User: The target is the DUF2087 domain-containing protein from a Bacillota bacterium.

Target sequence: MMDLLRQELKDYMDSEDRLLVWPCGRRYRDLALEYIASKFETGRSYTLQEVNAIINRFHSFDQAAMLRSELFENGLLDCTSDGSEYWKVGP

Starting minibinder: MKSLREKVREELEKLREEAKNDPAKQKAYEALLKFLDSIKEERDIFYELKDYKGELLPKSSKEDKEAVKEFIKEVNKAMNRLKKEEREAQ

Computed backbone of the complex, before any changes:
Amino acid sequence: MMDLLRQELKDYMDSEDRLLVWPCGRRYRDLALEYIASKFETGRSYTLQEVNAIINRFHSFDQAAMLRSELFENGLLDCTSDGSEYWKVGP
Amino acid sequence: MKSLREKVREELEKLREEAKNDPAKQKAYEALLKFLDSIKEERDIFYELKDYKGELLPKSSKEDKEAVKEFIKEVNKAMNRLKKEEREAQ
């Protein structure tokens, strides 16, 4: 899974495992979100700042808030109503 | 006091001058500067630049991919620095 995601995204990636761009097109945007989601551990709770730190490790265009919103809207992350706690959506 | 658009323009023009010995980068920066001028609202600049950069790689040839990546890395570095400076000036 991880190696296939990285390989499919390779044209959009730098040598430090960061997305260089928000891709054009739904297919590559979905892959980019799956790639970022793969960096979260199932069964772990995160603060907003921890979520942003992980997202910022894996992209280089300073859009962590947008990416976090996309992860939530696509059902890859979930959070409490007050935003105090985030977690990766299973399995 | 310089507007956000003028600050972005100055950074991109600096990058273009630094690339003076690279005709492909010169052309890429000229196109990006024209795109900047097409953005109606200054508050949308960084959002619109994000989408512009996302379209470059699918449009590039196999032979040009690495050069386009290098161009994007240069633009990201400059825009990230400017966004940080704008946040700190608030």

All structures and binding outcomes discussed here are computed predictions rather than measurements.

What does E55V+N80Q do? The binder's E55, in helix 3, lies against target C24, and its N80, in helix 4, hydrogen-bonds to the backbone of target S60 and touches D62.

Reply: It is predicted to weaken binding greatly, leaving no reliable model of the complex, and the two effects cannot be separated. The starting design remains the reference, the best so far and the basis for each new design.

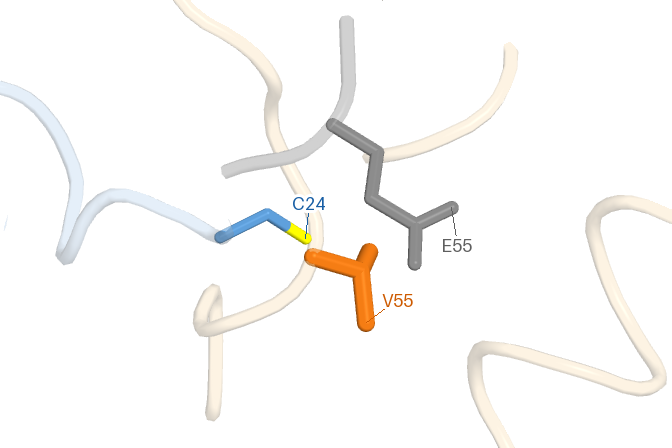
E55V beside target C24, with the old side chain gray, the new one orange and the target blue. The close-ups each come from a single predicted structure, whose polar contacts are dashed; the text counts only contacts that most of the models share.

User: How about K69L+I72E, in helix 4? K69 hydrogen-bonds to the target backbone at K10 and M13 and touches D11 and L20, while I72 rests on target L20 and V21.

Reply: This pair is predicted to be very damaging, and no clear binding mode emerges. Leucine cannot make lysine's side-chain hydrogen bonds, and glutamate brings charge to a nonpolar patch, so either could be responsible.

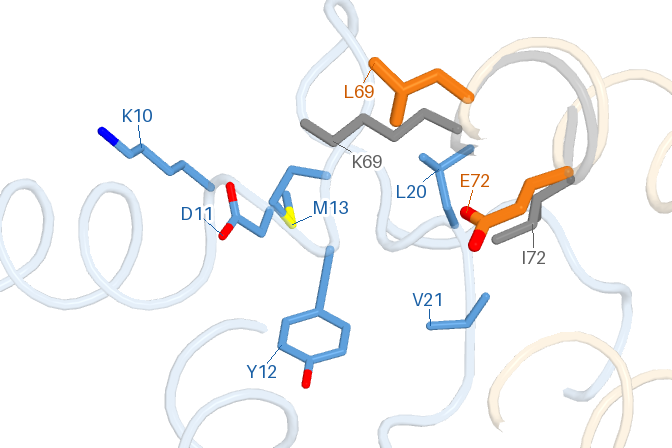
K69L+I72E overlaid on the reference pose, with target K10, D11, Y12, M13, L20 and V21.

User: And K50Q+K69N? Besides changing K69, it replaces a helix 3 lysine lying against target W22, F61, Q63 and M66.

Reply: Predicted binding is much weaker, and the binder's placement becomes uncertain. Both replacements are shorter and uncharged, so they may fail to reach the lysines' partners.

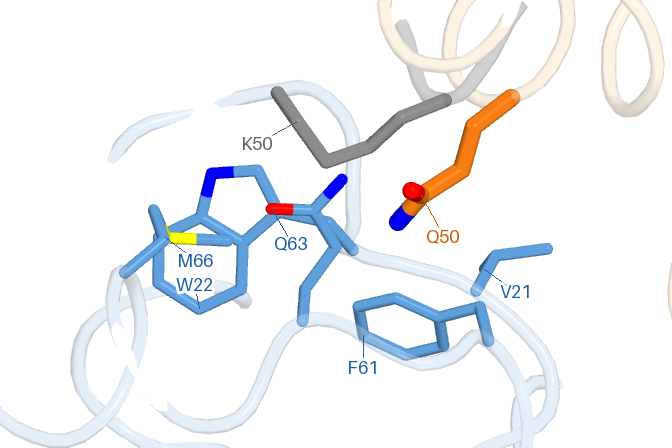
K50Q overlaid on the reference pose, among target V21, W22, F61, Q63 and M66.

User: What about N80E alone, at the asparagine that meets target S60 and D62?

Reply: It is predicted to weaken binding sharply. There is no dependable structure to inspect, but a negative charge next to target D62 would plausibly be repelled. Glutamate also cannot donate a hydrogen bond as asparagine does.

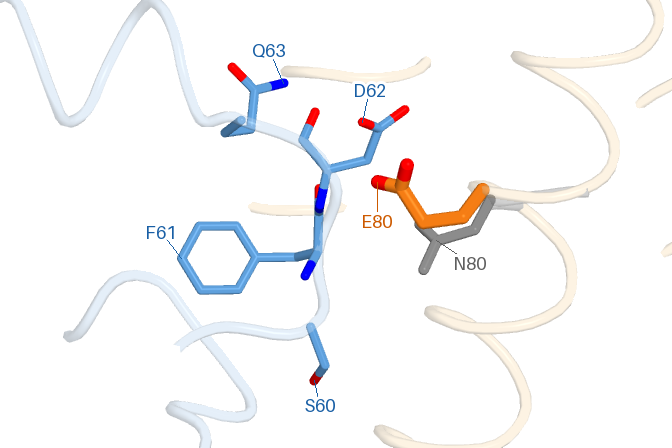
N80E overlaid on the reference pose, near target S60, F61, D62 and Q63.

User: What happens with Y52F+S60T? The binder's Y52 is in helix 3 and its own S60 is in a loop, neither in steady contact with the target.

Reply: The pair is predicted to strengthen binding and becomes the reference. Neither new residue engages the target, and the salt bridge from binder D51 to target R29 disappears, so the contacts do not explain the gain.

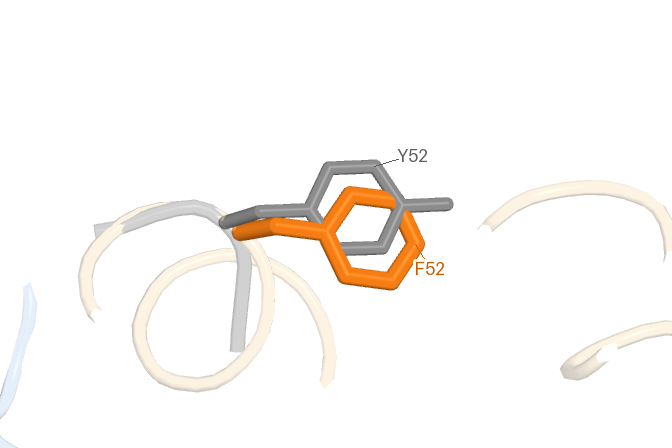
Y52F, with no target residue near enough to show.

User: How does E55Q+N80D fare? In this reference, E55 touches target C24 and N80 bonds to the backbone of target S60.

Reply: It is predicted to be highly damaging, with no trustworthy complex. Aspartate could be repelled by target D62, as suggested for glutamate, though losing the charge at binder position 55 may also matter.

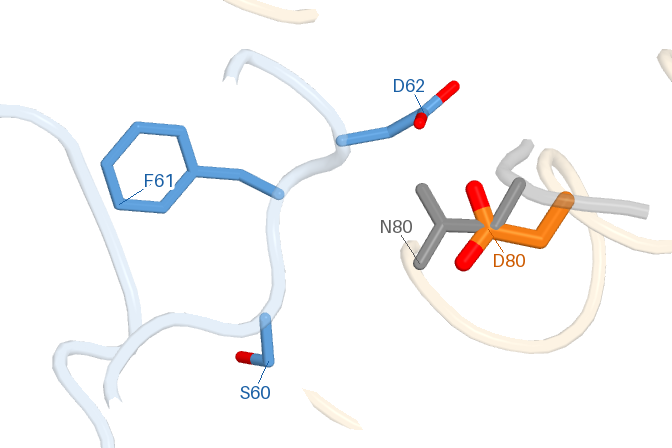
N80D with target S60, F61 and D62.

User: What about K50Y, where the lysine now leans on target W22 and Q63?

Reply: This mutation is predicted to weaken binding, so K50 stays. Tyrosine keeps both contacts and adds target F61, which leaves the decline unexplained by contacts alone. Lysine's flexibility or charge may suit the site better than a rigid ring.

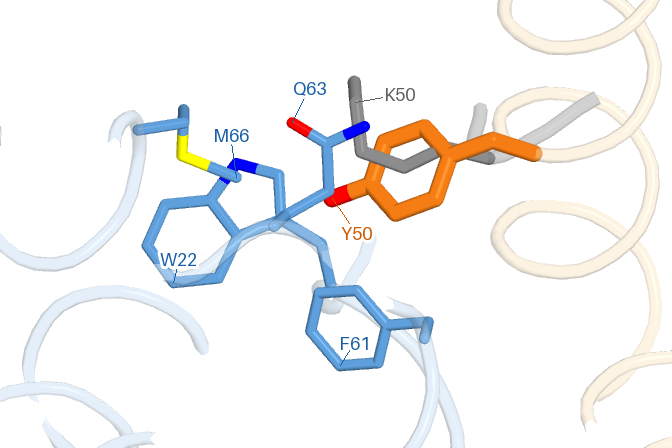
K50Y among target W22, F61, Q63 and M66.

User: And K73N+N80Y, in helix 4? K73 rests on target L20, and N80 has its bond to target S60.

Reply: A large loss of binding is predicted, and the binder finds no definite position. Tyrosine may be too bulky there, or asparagine too short to cover target L20.

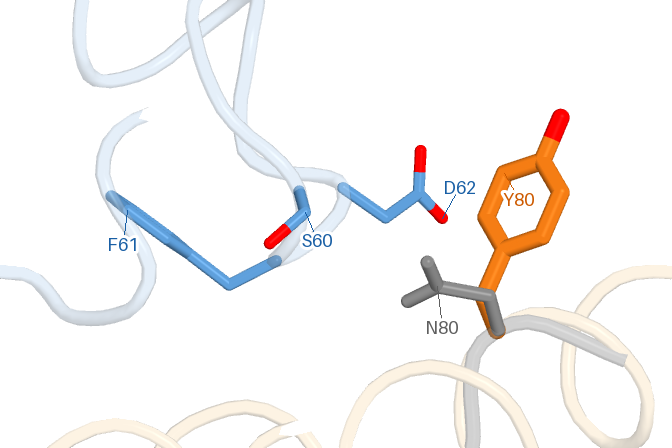
N80Y overlaid on the reference pose, beside target S60, F61 and D62.

User: What does K53E+R87A do? K53, in helix 3, only grazes target V21, while R87, in helix 4, forms a salt bridge with target D62.

Reply: Together they are predicted to weaken binding severely, and the modelled complex is unreliable. Alanine cannot keep the salt bridge, and K53E reverses a charge near the interface, but this design cannot tell which matters.

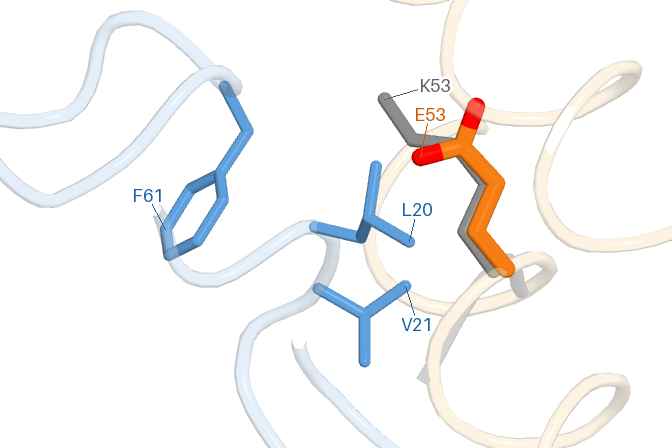
K53E near target L20, V21 and F61.

User: How about E55I alone, at the contact with target C24?

Reply: It is predicted to be very damaging, with no credible arrangement of the two chains. Isoleucine suits helices less well than glutamate, but the valine and glutamine designs also fare poorly, so the shared loss of the acidic group may be the better explanation.

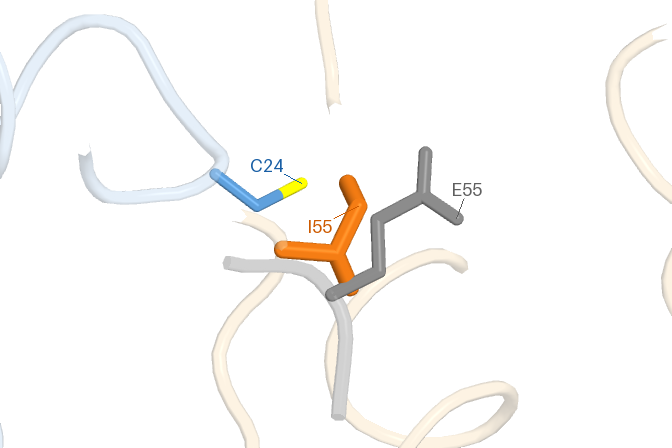
E55I next to target C24.

User: What of S61K+E74S? The binder's S61, in a loop, and E74, in helix 4, have no consistent target partners.

Reply: This pair is predicted to be advantageous and is carried into the reference. The new residues have no consistent partners either, so contacts offer no explanation. Both mutations make the binder more positive, which might help near the target's acidic residues.

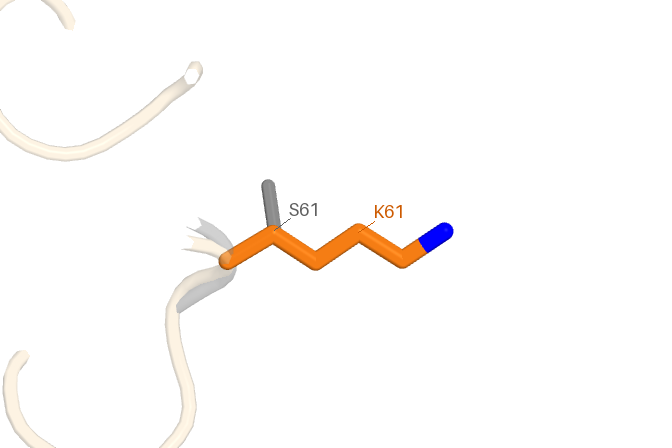
S61K, with no target residue within drawing range.

User: And Y47D? This helix 3 tyrosine just brushes target Q63.

Reply: It is predicted to strengthen binding, and the reference now includes it. Aspartate makes no lasting target contact, and binder K50 loses a contact with target M66, so the benefit has no evident source at the interface.

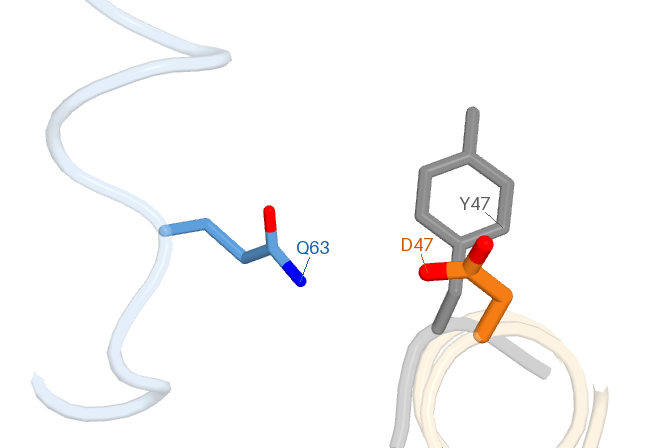
Y47D with target Q63.

User: What happens with E55Y+L57K, in helix 3? E55 meets target C24, and L57 sits against target Y12 and V21.

Reply: Binding is predicted to weaken drastically, and no settled complex results. Lysine would put a charge on a hydrophobic surface, while tyrosine again removes the glutamate, and either may be enough.

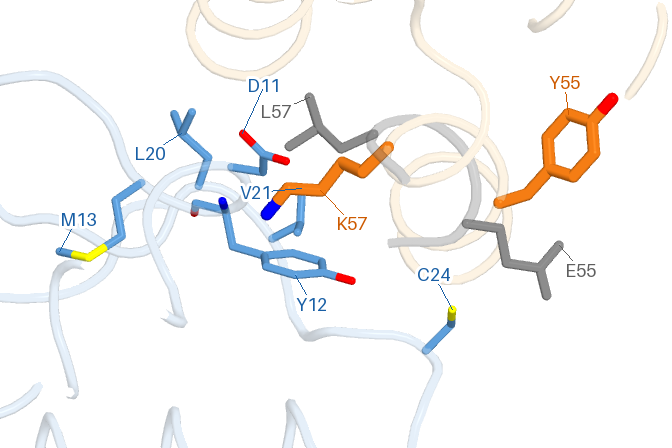
E55Y+L57K overlaid on the reference pose, with target residues including Y12, V21 and C24.

User: How does P58G do? The proline, in helix 3, lightly touches target Y12 and C24.

Reply: It is predicted to be advantageous and joins the reference. Glycine only skims target Y12, but binder K50 regains target M66, and binder D51 recovers its salt bridge with target R29. Removing the rigid proline may let the helix settle more comfortably against the target.

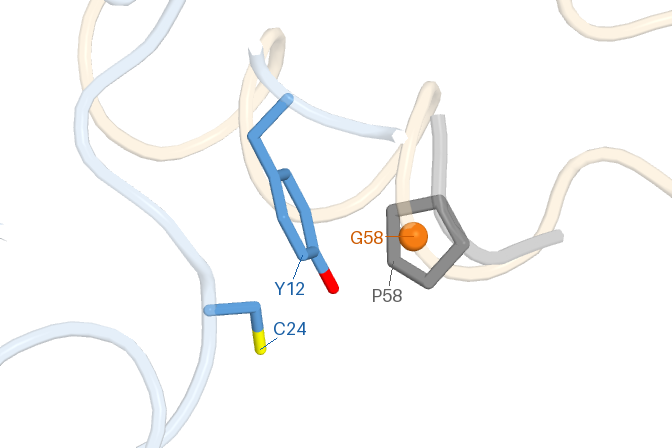
P58G near target Y12 and C24.

User: What about L57D+K65Y? L57 covers target Y12 and V21, and the binder's K65, in helix 4, touches target D11.

Reply: The combination is predicted to be severely damaging, with the binding mode unresolved. Aspartate is a poor match for a nonpolar patch, and tyrosine removes a positive charge beside an acidic residue, so both could contribute.

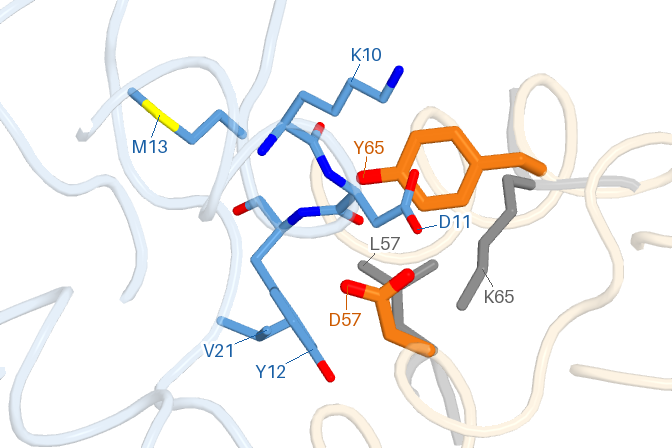
L57D+K65Y overlaid on the reference pose, with target K10, D11, Y12, M13 and V21.

User: And L57R alone, at that same contact with target Y12 and V21?

Reply: It is predicted to weaken binding greatly, and its contacts cannot be modelled reliably. Lysine, aspartate and arginine here all accompany large losses, and this design isolates the position, suggesting that the patch needs an uncharged, hydrophobic partner.

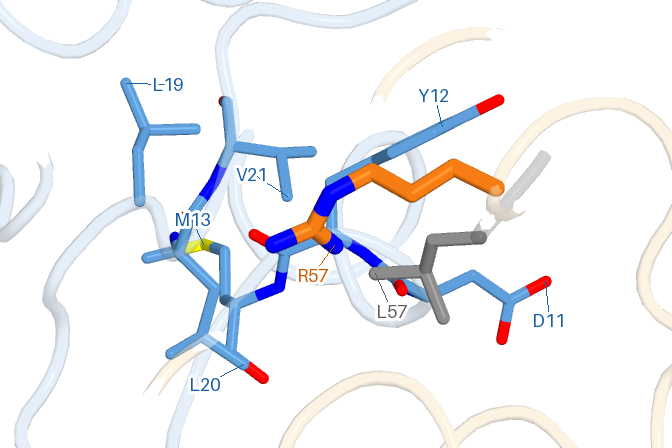
L57R overlaid on the reference pose, with target D11, Y12, M13, L19, L20 and V21.

User: What does N80S do? N80 currently bonds to the backbone of target S60 and lies against D62.

Reply: It is predicted to be tolerated, with binding about unchanged, so the reference keeps N80. Serine lacks the backbone bond and scarcely reaches target D62, and binder R87 loses its salt bridge. Those contacts thus look dispensable, and the other replacements at position 80 may suffer more from added bulk or negative charge.

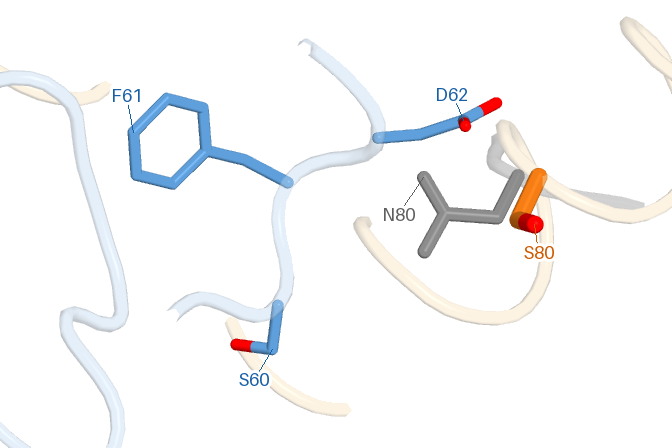
N80S beside target S60, F61 and D62.

User: How about R87Q, at the arginine that pairs with target D62?

Reply: The mutation is predicted to be neutral and is not carried forward. Glutamine holds no steady target contact, so this salt bridge seems to add little. That casts suspicion on K53E in K53E+R87A, although neither of those mutations is tested alone.

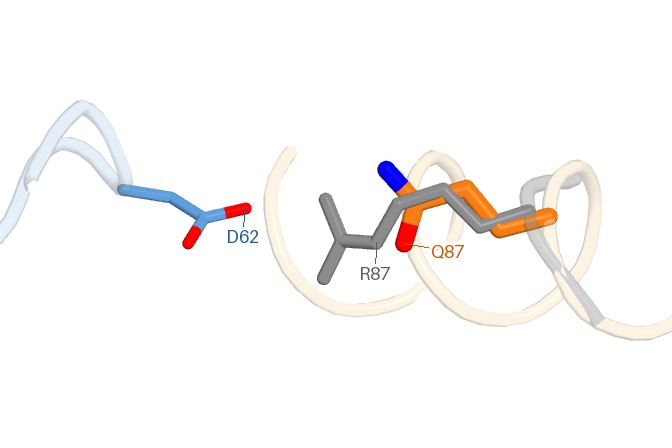
R87Q with target D62.

User: And K65R+K69Q? K65 touches target D11, while K69 bonds to the backbone of target K10 and M13 and contacts D11 and L20.

Reply: This design is predicted to be very damaging and yields no convincing complex. Arginine preserves the charge at position 65, so losing the ammonium group of K69 is the likelier cause, though the pair does not isolate it.

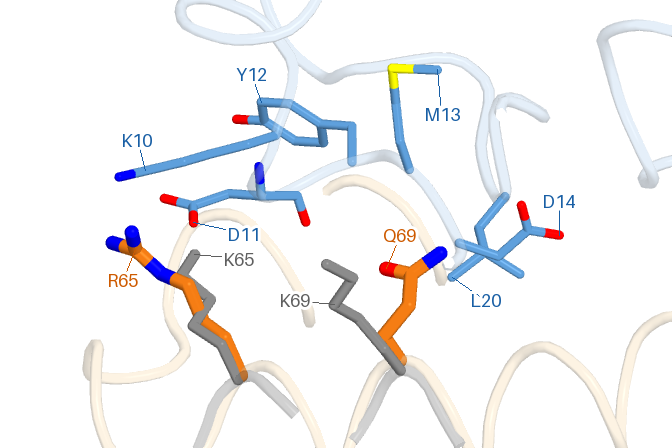
K65R+K69Q overlaid on the reference pose, with target K10, D11, Y12, M13, D14 and L20.

User: Which design is best overall?

Reply: The reference carrying Y47D+Y52F+P58G+S60T+S61K+E74S is predicted to bind far better than the start, and its interface is modelled with confidence.

Final sequence: MKSLREKVREELEKLREEAKNDPAKQKAYEALLKFLDSIKEERDIFDELKDFKGELLGKTKKEDKEAVKEFIKSVNKAMNRLKKEEREAQ

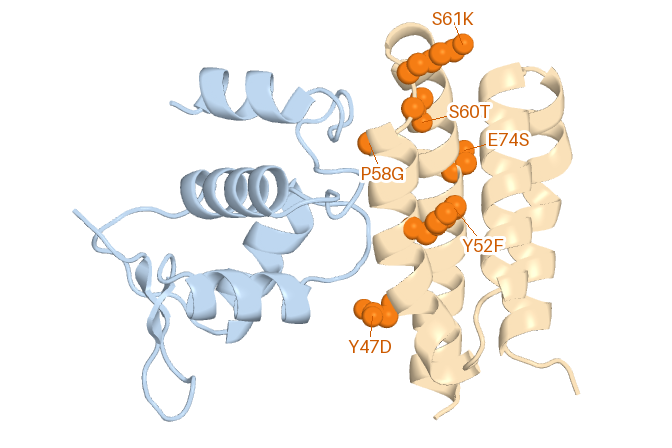
The whole final complex, with the target pale blue, the binder pale orange and side chains that differ from the start as orange spheres.

User: What does this target want from a binder?

Reply: The predictions favor two helices that meet the target's loops with both hydrophobic contacts and backbone hydrogen bonds. On binder helix 3, they favor nonpolar L57 against target Y12 and V21, and lysine over tyrosine at position 50 against target W22, Q63 and M66. Binder D51 pairs with target R29, though that bridge comes and goes. Glutamate is preferred at binder position 55, even though it is not among the final design's main contacts.

On helix 4, K69 bonds to the backbone of target K10 and M13, and every design replacing it is predicted to bind far worse, although always alongside a second mutation. Binder K65 meets target D11, and I72 covers target V21. Binder N76 hydrogen-bonds to target L20 and S60, and K83 pairs with target D62, but neither is tested by mutation. Position 80 suits a small, neutral, polar residue such as asparagine or serine, and position 87 accepts glutamine.

The predictions argue against charge at position 57, acidic or probably bulky residues at 80, and replacing E55 or K69. The predicted gains all come from positions with little or no target contact, which favors preserving the central contacts and varying the residues around them.